A binder for this site on YciE, a ferritin-like metal-binding protein from Rhodothermales, faced a mixed surface. Small nonpolar side chains lay among charged and hydroxyl groups on a mostly helical face, so covering the former risked burying the latter without partners. The binder was a nanobody, numbered here sequentially along its chain, as was the target. All complexes were modeled, and all outcomes were predicted from them rather than measured.

Target sequence: MDRTSILNDYVTDMSAVEAHILAAVERQLASDDTARYPEAVSALTDLQSTLTKHVTALEAYNERTDGGGVKEALKEAVAGALGVAAGFYDQLRPTDKVSRMIRDAYTATSLAAISYHMLYTTALALKADDLAALALGNLSDLTDRIGQLSETVCTVVAAELTDEDKTIDPTAGADAVRATQAAWATMEETS

Starting nanobody: QVQLVESGGGSVQAGGSLRLSCAASGVTFRIYSMGWFRQAPGKQREFVAAIRWSVGSAYYADSVKGRFTITRDNAKNTMYLQMDSLKPEDTAVYYCNALIQISEYSSKLYWGQGTQVTVSS

Predicted complex (target, then binder):
């Protein structure tokens, strides 16, 4: 198997992973419960747009590099094998809690992000500079969405508790967002 | 620059009706959804209703189902809330929001300044 075939197979696998996540996010956005939480709608809509961008770009890469006539057959066969990696999302218990939908989106997107680390490293090792740049850009997009989801879940949990008629600290959601931001920033403090 | 302007608030006796409007201006791309929230004195802001813009699907809090109706006018980028059978418990500042596409791949959530609704017994 030559270098181009190895990279095209990886790109196909990555496209399948993000397409599975995209389908799940579309179902989350269609849920009646999601409409109640505008921050959840916002984060899931941005994730949907990002995943759509990525699938389009990955398919264009395979087309540009003549990824071969086996792509359609590979998609069907690999969907079963990738179903183990992406099937985490589909095997979770069904939920009507939007905070759990955000948790699930975060987890699935994190799987895609680590898979882009693998693709980036492979592209560098095989001196595929264009694919390495694509993988790094897509990874950067996903890290932005993961950060957004980590903050969104705080806001949604507080809103859900309020909707359940619980007496809560009205600042808890905002306080948790600030704590989350500080926790993510701790690794950046080197001065 | 996107702005949301609420109108139609005011005072009414219990059993009366009011119609709120929220107009979005400066929209370059798509509106994804719009909604209404309310906040009474000493209470947390709560969901009232939302509408998915392209489909027109409407969603309501249990406390307002059957009394309130959310609609939209695509041509005017305007959402409405028809509030019938008003109760003193509906007294609050009503805020609209909108999720609006701001670039090919991103969106932003905007909030209006609020309009007062007062229902006297």
């Amino acid at each position: 198997m030559d270098r181009t075939s190895i990279l095209n197979d990886y790109v196909t696998d990555m496209s399948a992973v993000e397409a599975h996540i995209l389908a799940a996010v579309e179902r989350q956005l269609a849920s009646d419960d999601t409409a109640r939480y505008p921050e959840a709608v916002s984060a899931l809509t941005d994730l949907q747009s990002t995943l759509t961008k990525h699938v389009t770009a990955l398919e264009a890469y395979n087309e540009r590099t003549d990824g071969g006539g086996v792509k359609e057959a590979l998609k069907e066969a690999v969907a079963g094998a990738l179903g183990v990696a992406a099937g985490f999302y589909d095997q979770l218990r069904p939920t009507d809690k939007v905070s759990r939908m955000i948790r699930d989106a975060y987890t699935a997107t994190s799987l895609a992000a680590i898979s882009y680390h693998m693709l980036y490293t492979t592209a560098l090792a095989l001196k595929a500079d264009d694919l390495a740049a694509l993988a790094l850009g897509n990874l950067s997009d996903l890290t932005d969405r993961i950060g957004q989801l980590s903050e969104t879940v705080c806001t949604v949990v507080a809103a859900e508790l309020t909707d359940e008629d619980k007496t809560i600290d009205p600042t808890a959601g905002a306080d948790a967002v600030r704590a989350t931001q500080a926790a993510w920033a701790t690794m950046e403090e080197t001065s | 620059q996107v702005q949301l302007v609420e109108s139609g608030g005011g005072s009414v006796q219990a059993g009366g009706s009011l119609r709120l409007s929220c107009a979005a201006s400066g929209v370059t791309f798509r509106i994804y959804s719009m909604g209404w929230f309310r906040q009474a004195p000493g209470k947390q802001r709560e969901f009232v209703a939302a509408i998915r813009w392209s489909v027109g699907s409407a969603y309501y809090a249990d406390s307002v189902k059957g009394r309130f109706t959310i609609t939209r006018d695509n041509a005017k980028n305007t959402m409405y809330l028809q509030m019938d059978s008003l109760k003193p418990e509906d007294t609050a500042v009503y805020y609209c929001n909108a999720l609006i596409q701001i670039s090919e791949y991103s969106s932003k959530l905007y909030w209006g300044q609020g309009t007062q609704v007062t229902v006297s017994s």

Each mutant was built on and compared with the baseline, the best design up to that point.

The first mutant, Y59->L/L109->M, sent computed binding sharply down. The binder's Y59 in CDR2 had rested against target D32 and A35, and its L109 in CDR3 against target P38 and E39. The mutant could not be placed reliably, leaving its contacts and each mutation's share of the loss unknown.

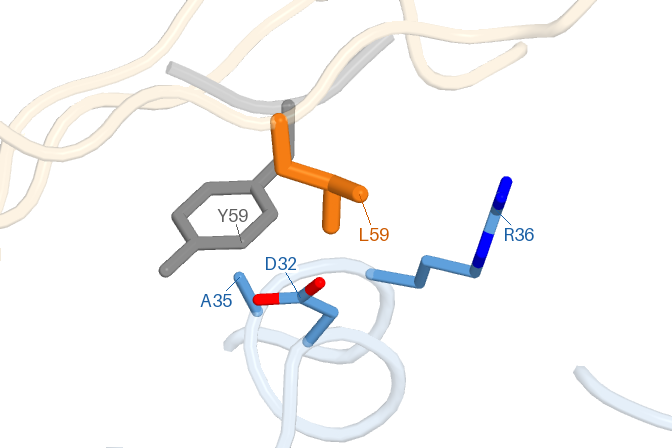
Y59->L near target D32, A35 and R36, with the old side chain gray, the new one orange and target residues blue. Only one of the repeated predictions is pictured each time, with dashes for its possible hydrogen bonds; only those that persist from model to model count as bonds in the text.

With L109->M alone, computed binding again fell steeply, and no dependable complex emerged. Methionine is nonpolar too, but longer and more flexible, so leucine's branched shape probably mattered against target P38 and E39. This mutation could account for the previous loss without Y59->L.

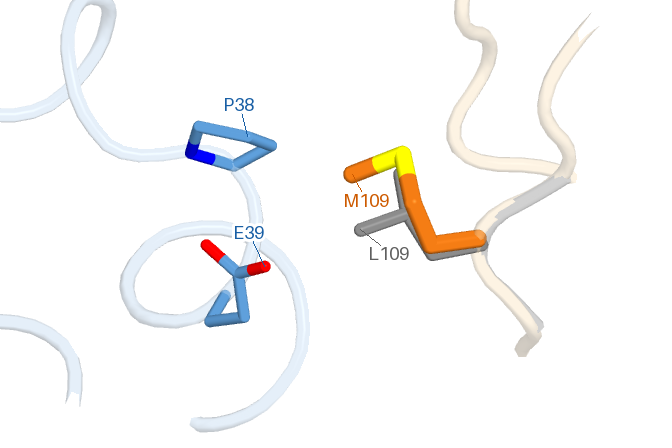
L109->M, overlaid on the baseline pose, beside target P38 and E39.

Y32->F/S33->V, in CDR1, brought computed binding far down. Y32 had leaned on target T45, while S33 only grazed target V41. Both mutations removed a hydroxyl, which hinted that this loop needed some polarity, but the new arrangement was too uncertain to confirm it.

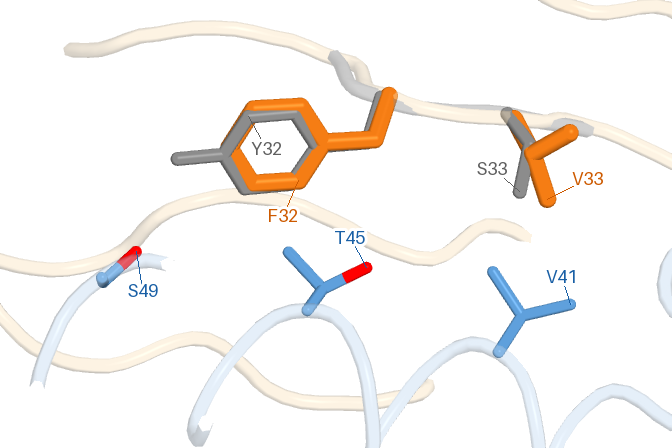
Y32->F/S33->V, overlaid on the baseline pose, with target V41, T45 and S49.

Computed binding went down with S33->D/L99->R. L99 in CDR3 had covered target V41, S42 and T45, with S33 at the edge of that patch. The new contacts were unresolved, though burying charges beside a valine would plausibly be costly.

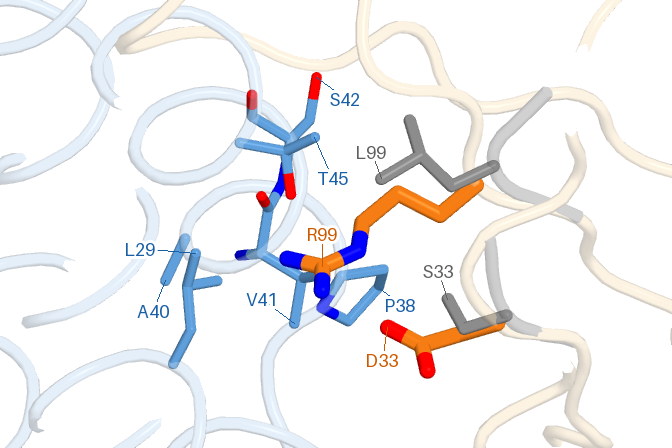
S33->D/L99->R, overlaid on the baseline pose, with target P38, V41, S42 and T45.

R52->Y/S107->I produced a large drop in computed binding. R52 in CDR2 had hydrogen-bonded to the backbone of target L29, and S107 in CDR3 to target D46 through both backbone and side chain. Tyrosine lacks arginine's flexible reach and isoleucine has no hydroxyl, so either could have contributed; the mutant had no trustworthy placement.

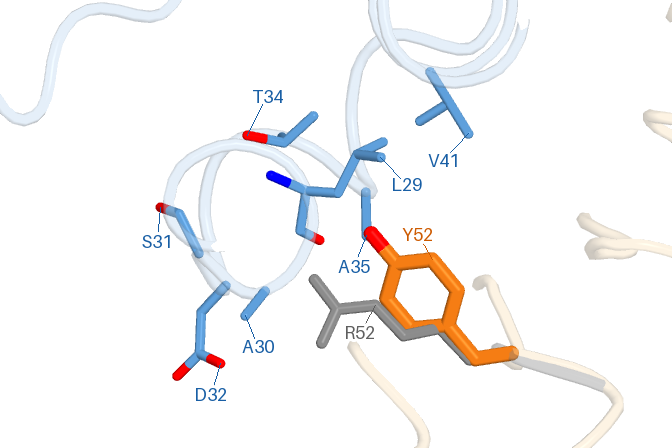
R52->Y, overlaid on the baseline pose, near target L29, A30, S31 and D32.

R52->M by itself also drove computed binding far down and left the binding mode undefined. Methionine keeps a long side chain but loses the charged guanidinium group, suggesting that length could not replace hydrogen bonding to the backbone of target L29.

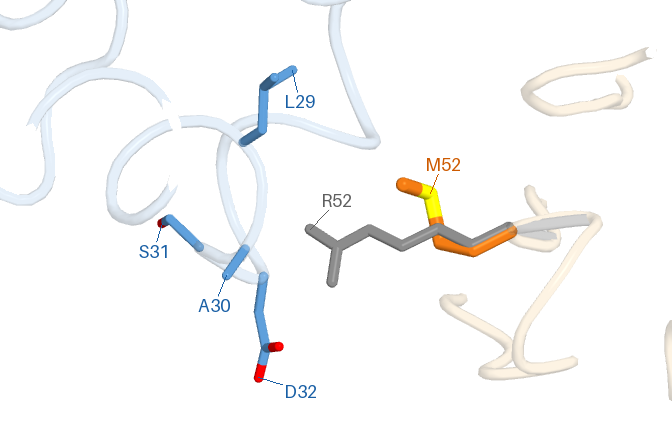
R52->M, overlaid on the baseline pose, beside target L29 through D32.

L99->D lowered computed binding. No clear geometry emerged, but a carboxylate was presumably a poor substitute for leucine over target V41, S42 and T45, where it would have to shed water while offering less nonpolar surface.

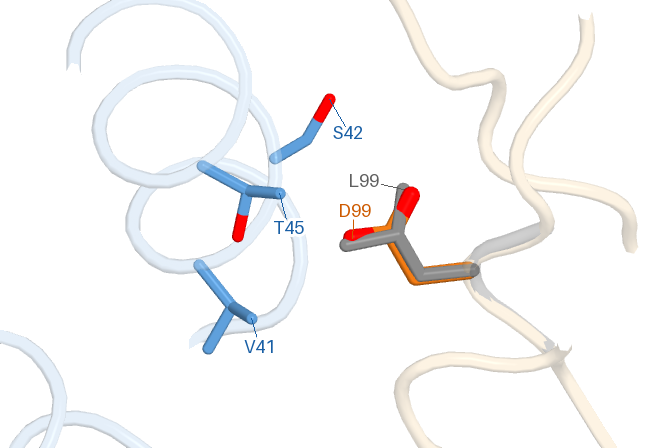
L99->D, overlaid on the baseline pose, with target V41, S42 and T45.

For R52->S/S106->K, computed binding went down as well. Serine was probably too short to reach the backbone of target L29 as arginine had. S106 in CDR3 had only brushed target D46, and the uncertain model left the lysine's role open.

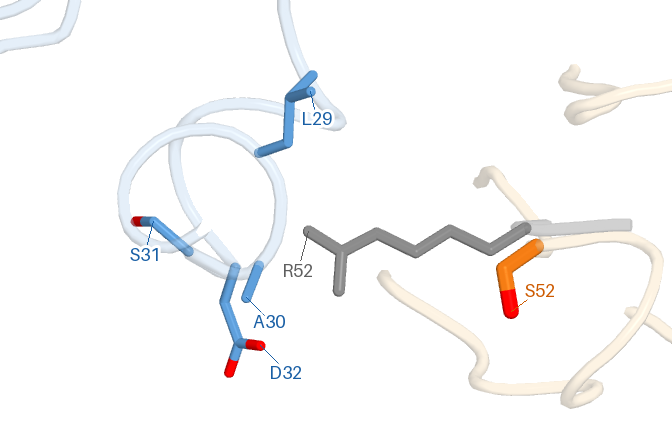
R52->S beside target L29, A30, S31 and D32.

S33->Q/Y59->H raised computed binding greatly and became the baseline. Where serine had scarcely reached target V41, Q33 lay against target A35 and hydrogen-bonded to its backbone. H59 kept tyrosine's contacts with target D32 and A35, and the binder's framework Q44 gained contact with target I168. Glutamine's longer polar reach was a likely explanation, although the mutations were not tested separately.

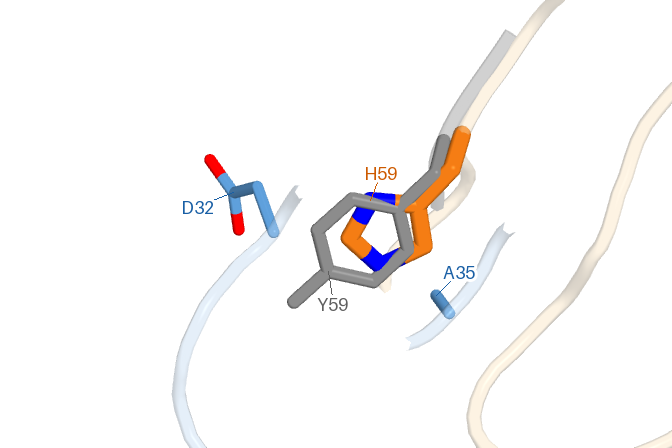
Y59->H beside target D32 and A35.

With S106->R, computed binding went up again, and the mutation was kept. Serine's marginal contact with target D46 gave way to arginine lying against target R145, while the binder's S107 gained a hydrogen bond to target S42. Neighboring positive charges normally repel, so the added contact may have outweighed that cost, perhaps helped by nearby acidic groups.

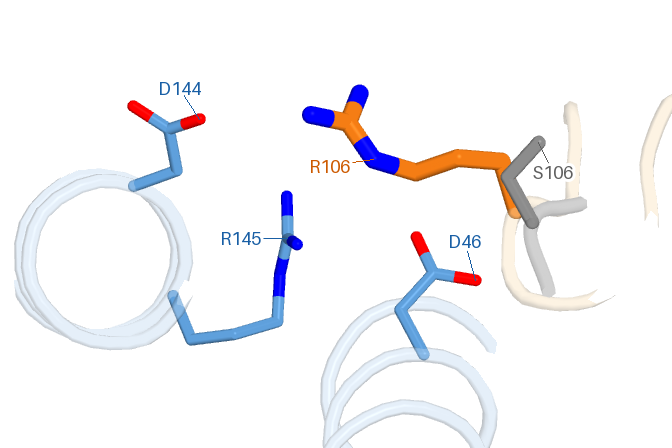
S106->R with target D46, D144 and R145.

Q33->L/R52->L took computed binding steeply down. In the baseline, Q33 hydrogen-bonded to the target backbone at A35, and R52 at L29 and S31. Leucine side chains cannot form such bonds, which may explain why the mutant found no convincing fit.

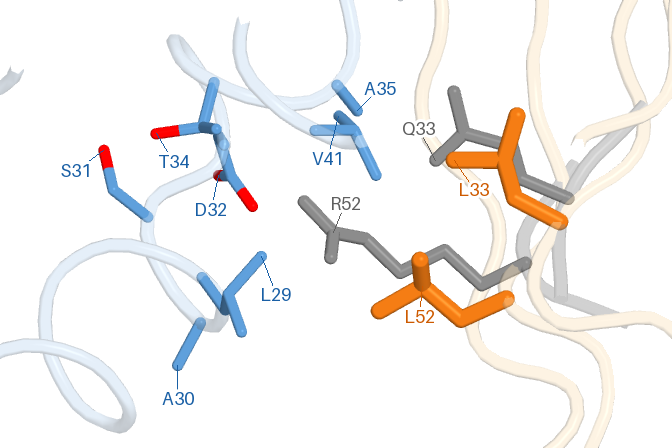
Q33->L/R52->L with target L29, S31, A35 and V41.

Y105->H, in CDR3, left computed binding about level, so the baseline kept tyrosine. Either ring rested on target S49 and K53. Histidine added a hydrogen bond to target S49, as did the backbone of the binder's E104, but these contacts brought no evident benefit.

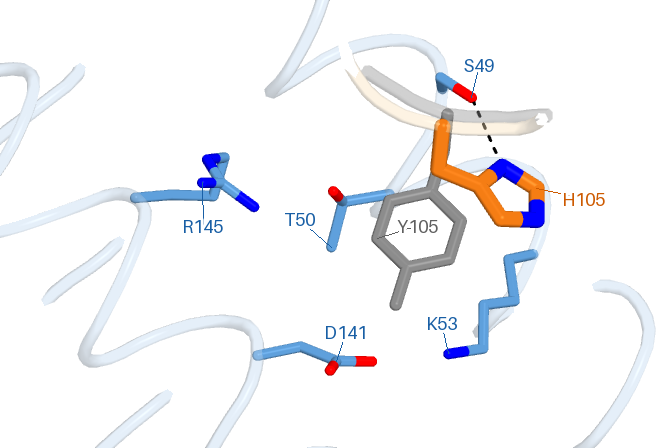
Y105->H near target S49, T50 and K53.

Computed binding plunged with R52->F/L109->D, and the complex was poorly defined. Phenylalanine could not supply arginine's bonds to the backbone of target L29 and S31. Aspartate introduced a negative charge where leucine had met target P38 and the acidic E39. Either change might have sufficed.

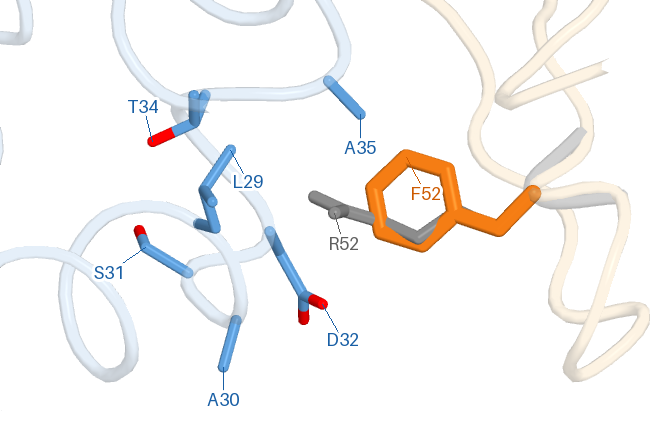
R52->F, overlaid on the baseline pose, near target L29, S31, D32 and A35.

R52->L/S107->A likewise pushed computed binding far down, with no reliable structure to inspect. Alanine removed the hydroxyl that had bonded to target S42 and D46. Given the earlier R52->M result, however, losing arginine's hold on the target backbone could have explained the drop alone.

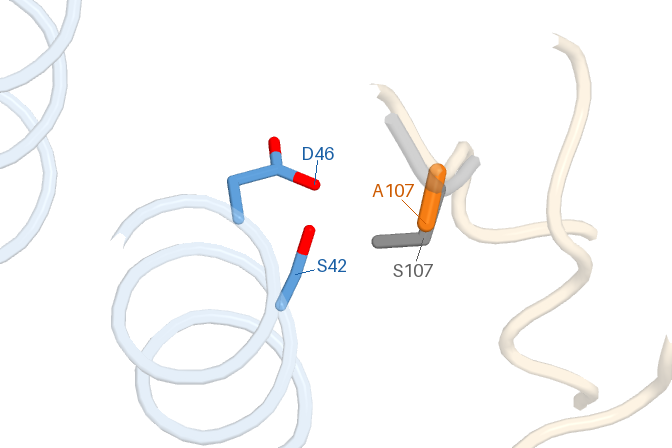
S107->A beside target S42 and D46.

After H59->Y/S107->A, computed binding was essentially unchanged, and the baseline stood. Tyrosine contacted target D32 and A35 as histidine had. A107 lost the hydroxyl's bonds but kept its backbone bond to target D46, while the binder's L99 and R106 gained contact with target T45 and D46, respectively. Unless the mutations offset each other, neither the histidine nor the hydroxyl was essential, which pointed toward Q33 as the source of the earlier large gain.

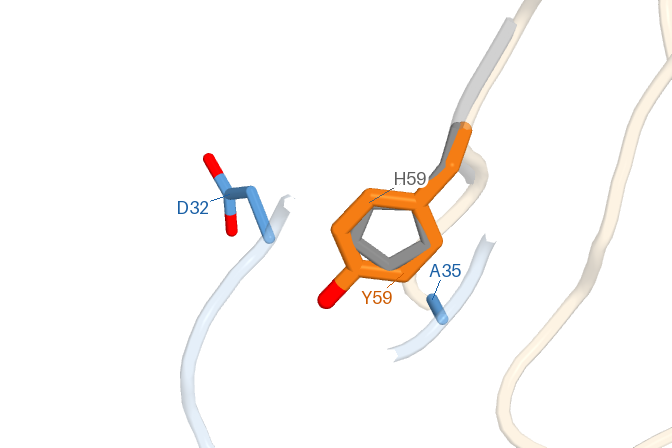
H59->Y beside target D32 and A35.

V55->T/L99->V moved computed binding up, and both mutations entered the baseline. Position 55 in CDR2 had no persistent target contact before or after. V99 retained target V41 and S42 and added P38. The binder's A50 also met target A35, its N97 met target P38, and its S107 bonded to the backbone of target S42. The smaller valine may have let the surfaces settle closer, though an indirect effect of T55 could not be excluded.

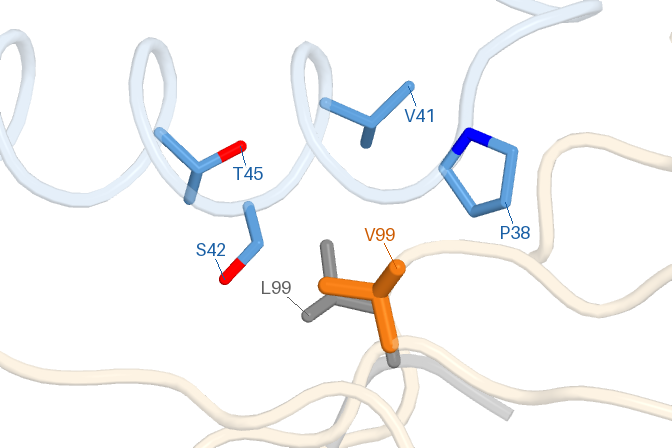
L99->V with target P38, V41, S42 and T45.

S107->Q held computed binding roughly steady and was not adopted. Glutamine kept the backbone bond to target D46 but traded serine's other bonds for contact with target T45 and D46 and a hydrogen bond to target S49. Gains elsewhere, including a bond from the binder's L109 backbone to target S42, apparently balanced losses such as the bond from the binder's R52 to target S31.

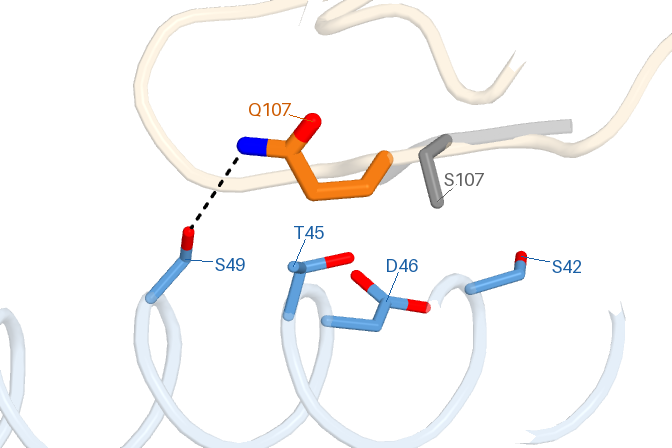
S107->Q with target S42, T45, D46 and S49.

The best design carried S33->Q/V55->T/Y59->H/L99->V/S106->R. Its computed binding was far above that of the start, and its interface was modeled with confidence.

Final nanobody: QVQLVESGGGSVQAGGSLRLSCAASGVTFRIYQMGWFRQAPGKQREFVAAIRWSTGSAHYADSVKGRFTITRDNAKNTMYLQMDSLKPEDTAVYYCNAVIQISEYRSKLYWGQGTQVTVSS

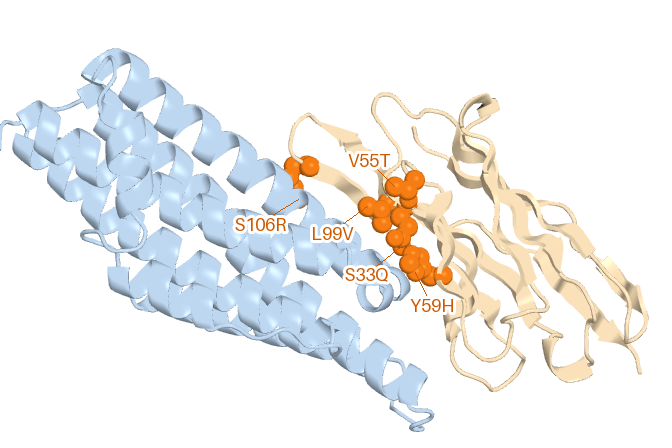
The whole final complex, with the target pale blue, the binder pale orange and side chains that differ from the start as orange spheres.

Overall, the predictions favored long polar binder side chains that reached the target backbone: R52 at target L29 and S31, and probably Q33 at target A35. Around target P38 and V41 they favored branched nonpolar residues, the binder's V99 and L109, alongside framework F37. Arginine suited binder position 106, where it finally formed a salt bridge with target D46 despite lying near target R145. The binder's Y32, Q44 and F47 also contacted the target, but their individual importance was untested.

Tyrosine and histidine both appeared acceptable at binder positions 59 and 105, and position 107 accommodated serine, alanine or glutamine with its backbone bond to target D46 intact. The predictions argued against replacing the binder's R52, putting a charge at 99, exchanging L109 even for methionine, or making 32 and 33 nonpolar together.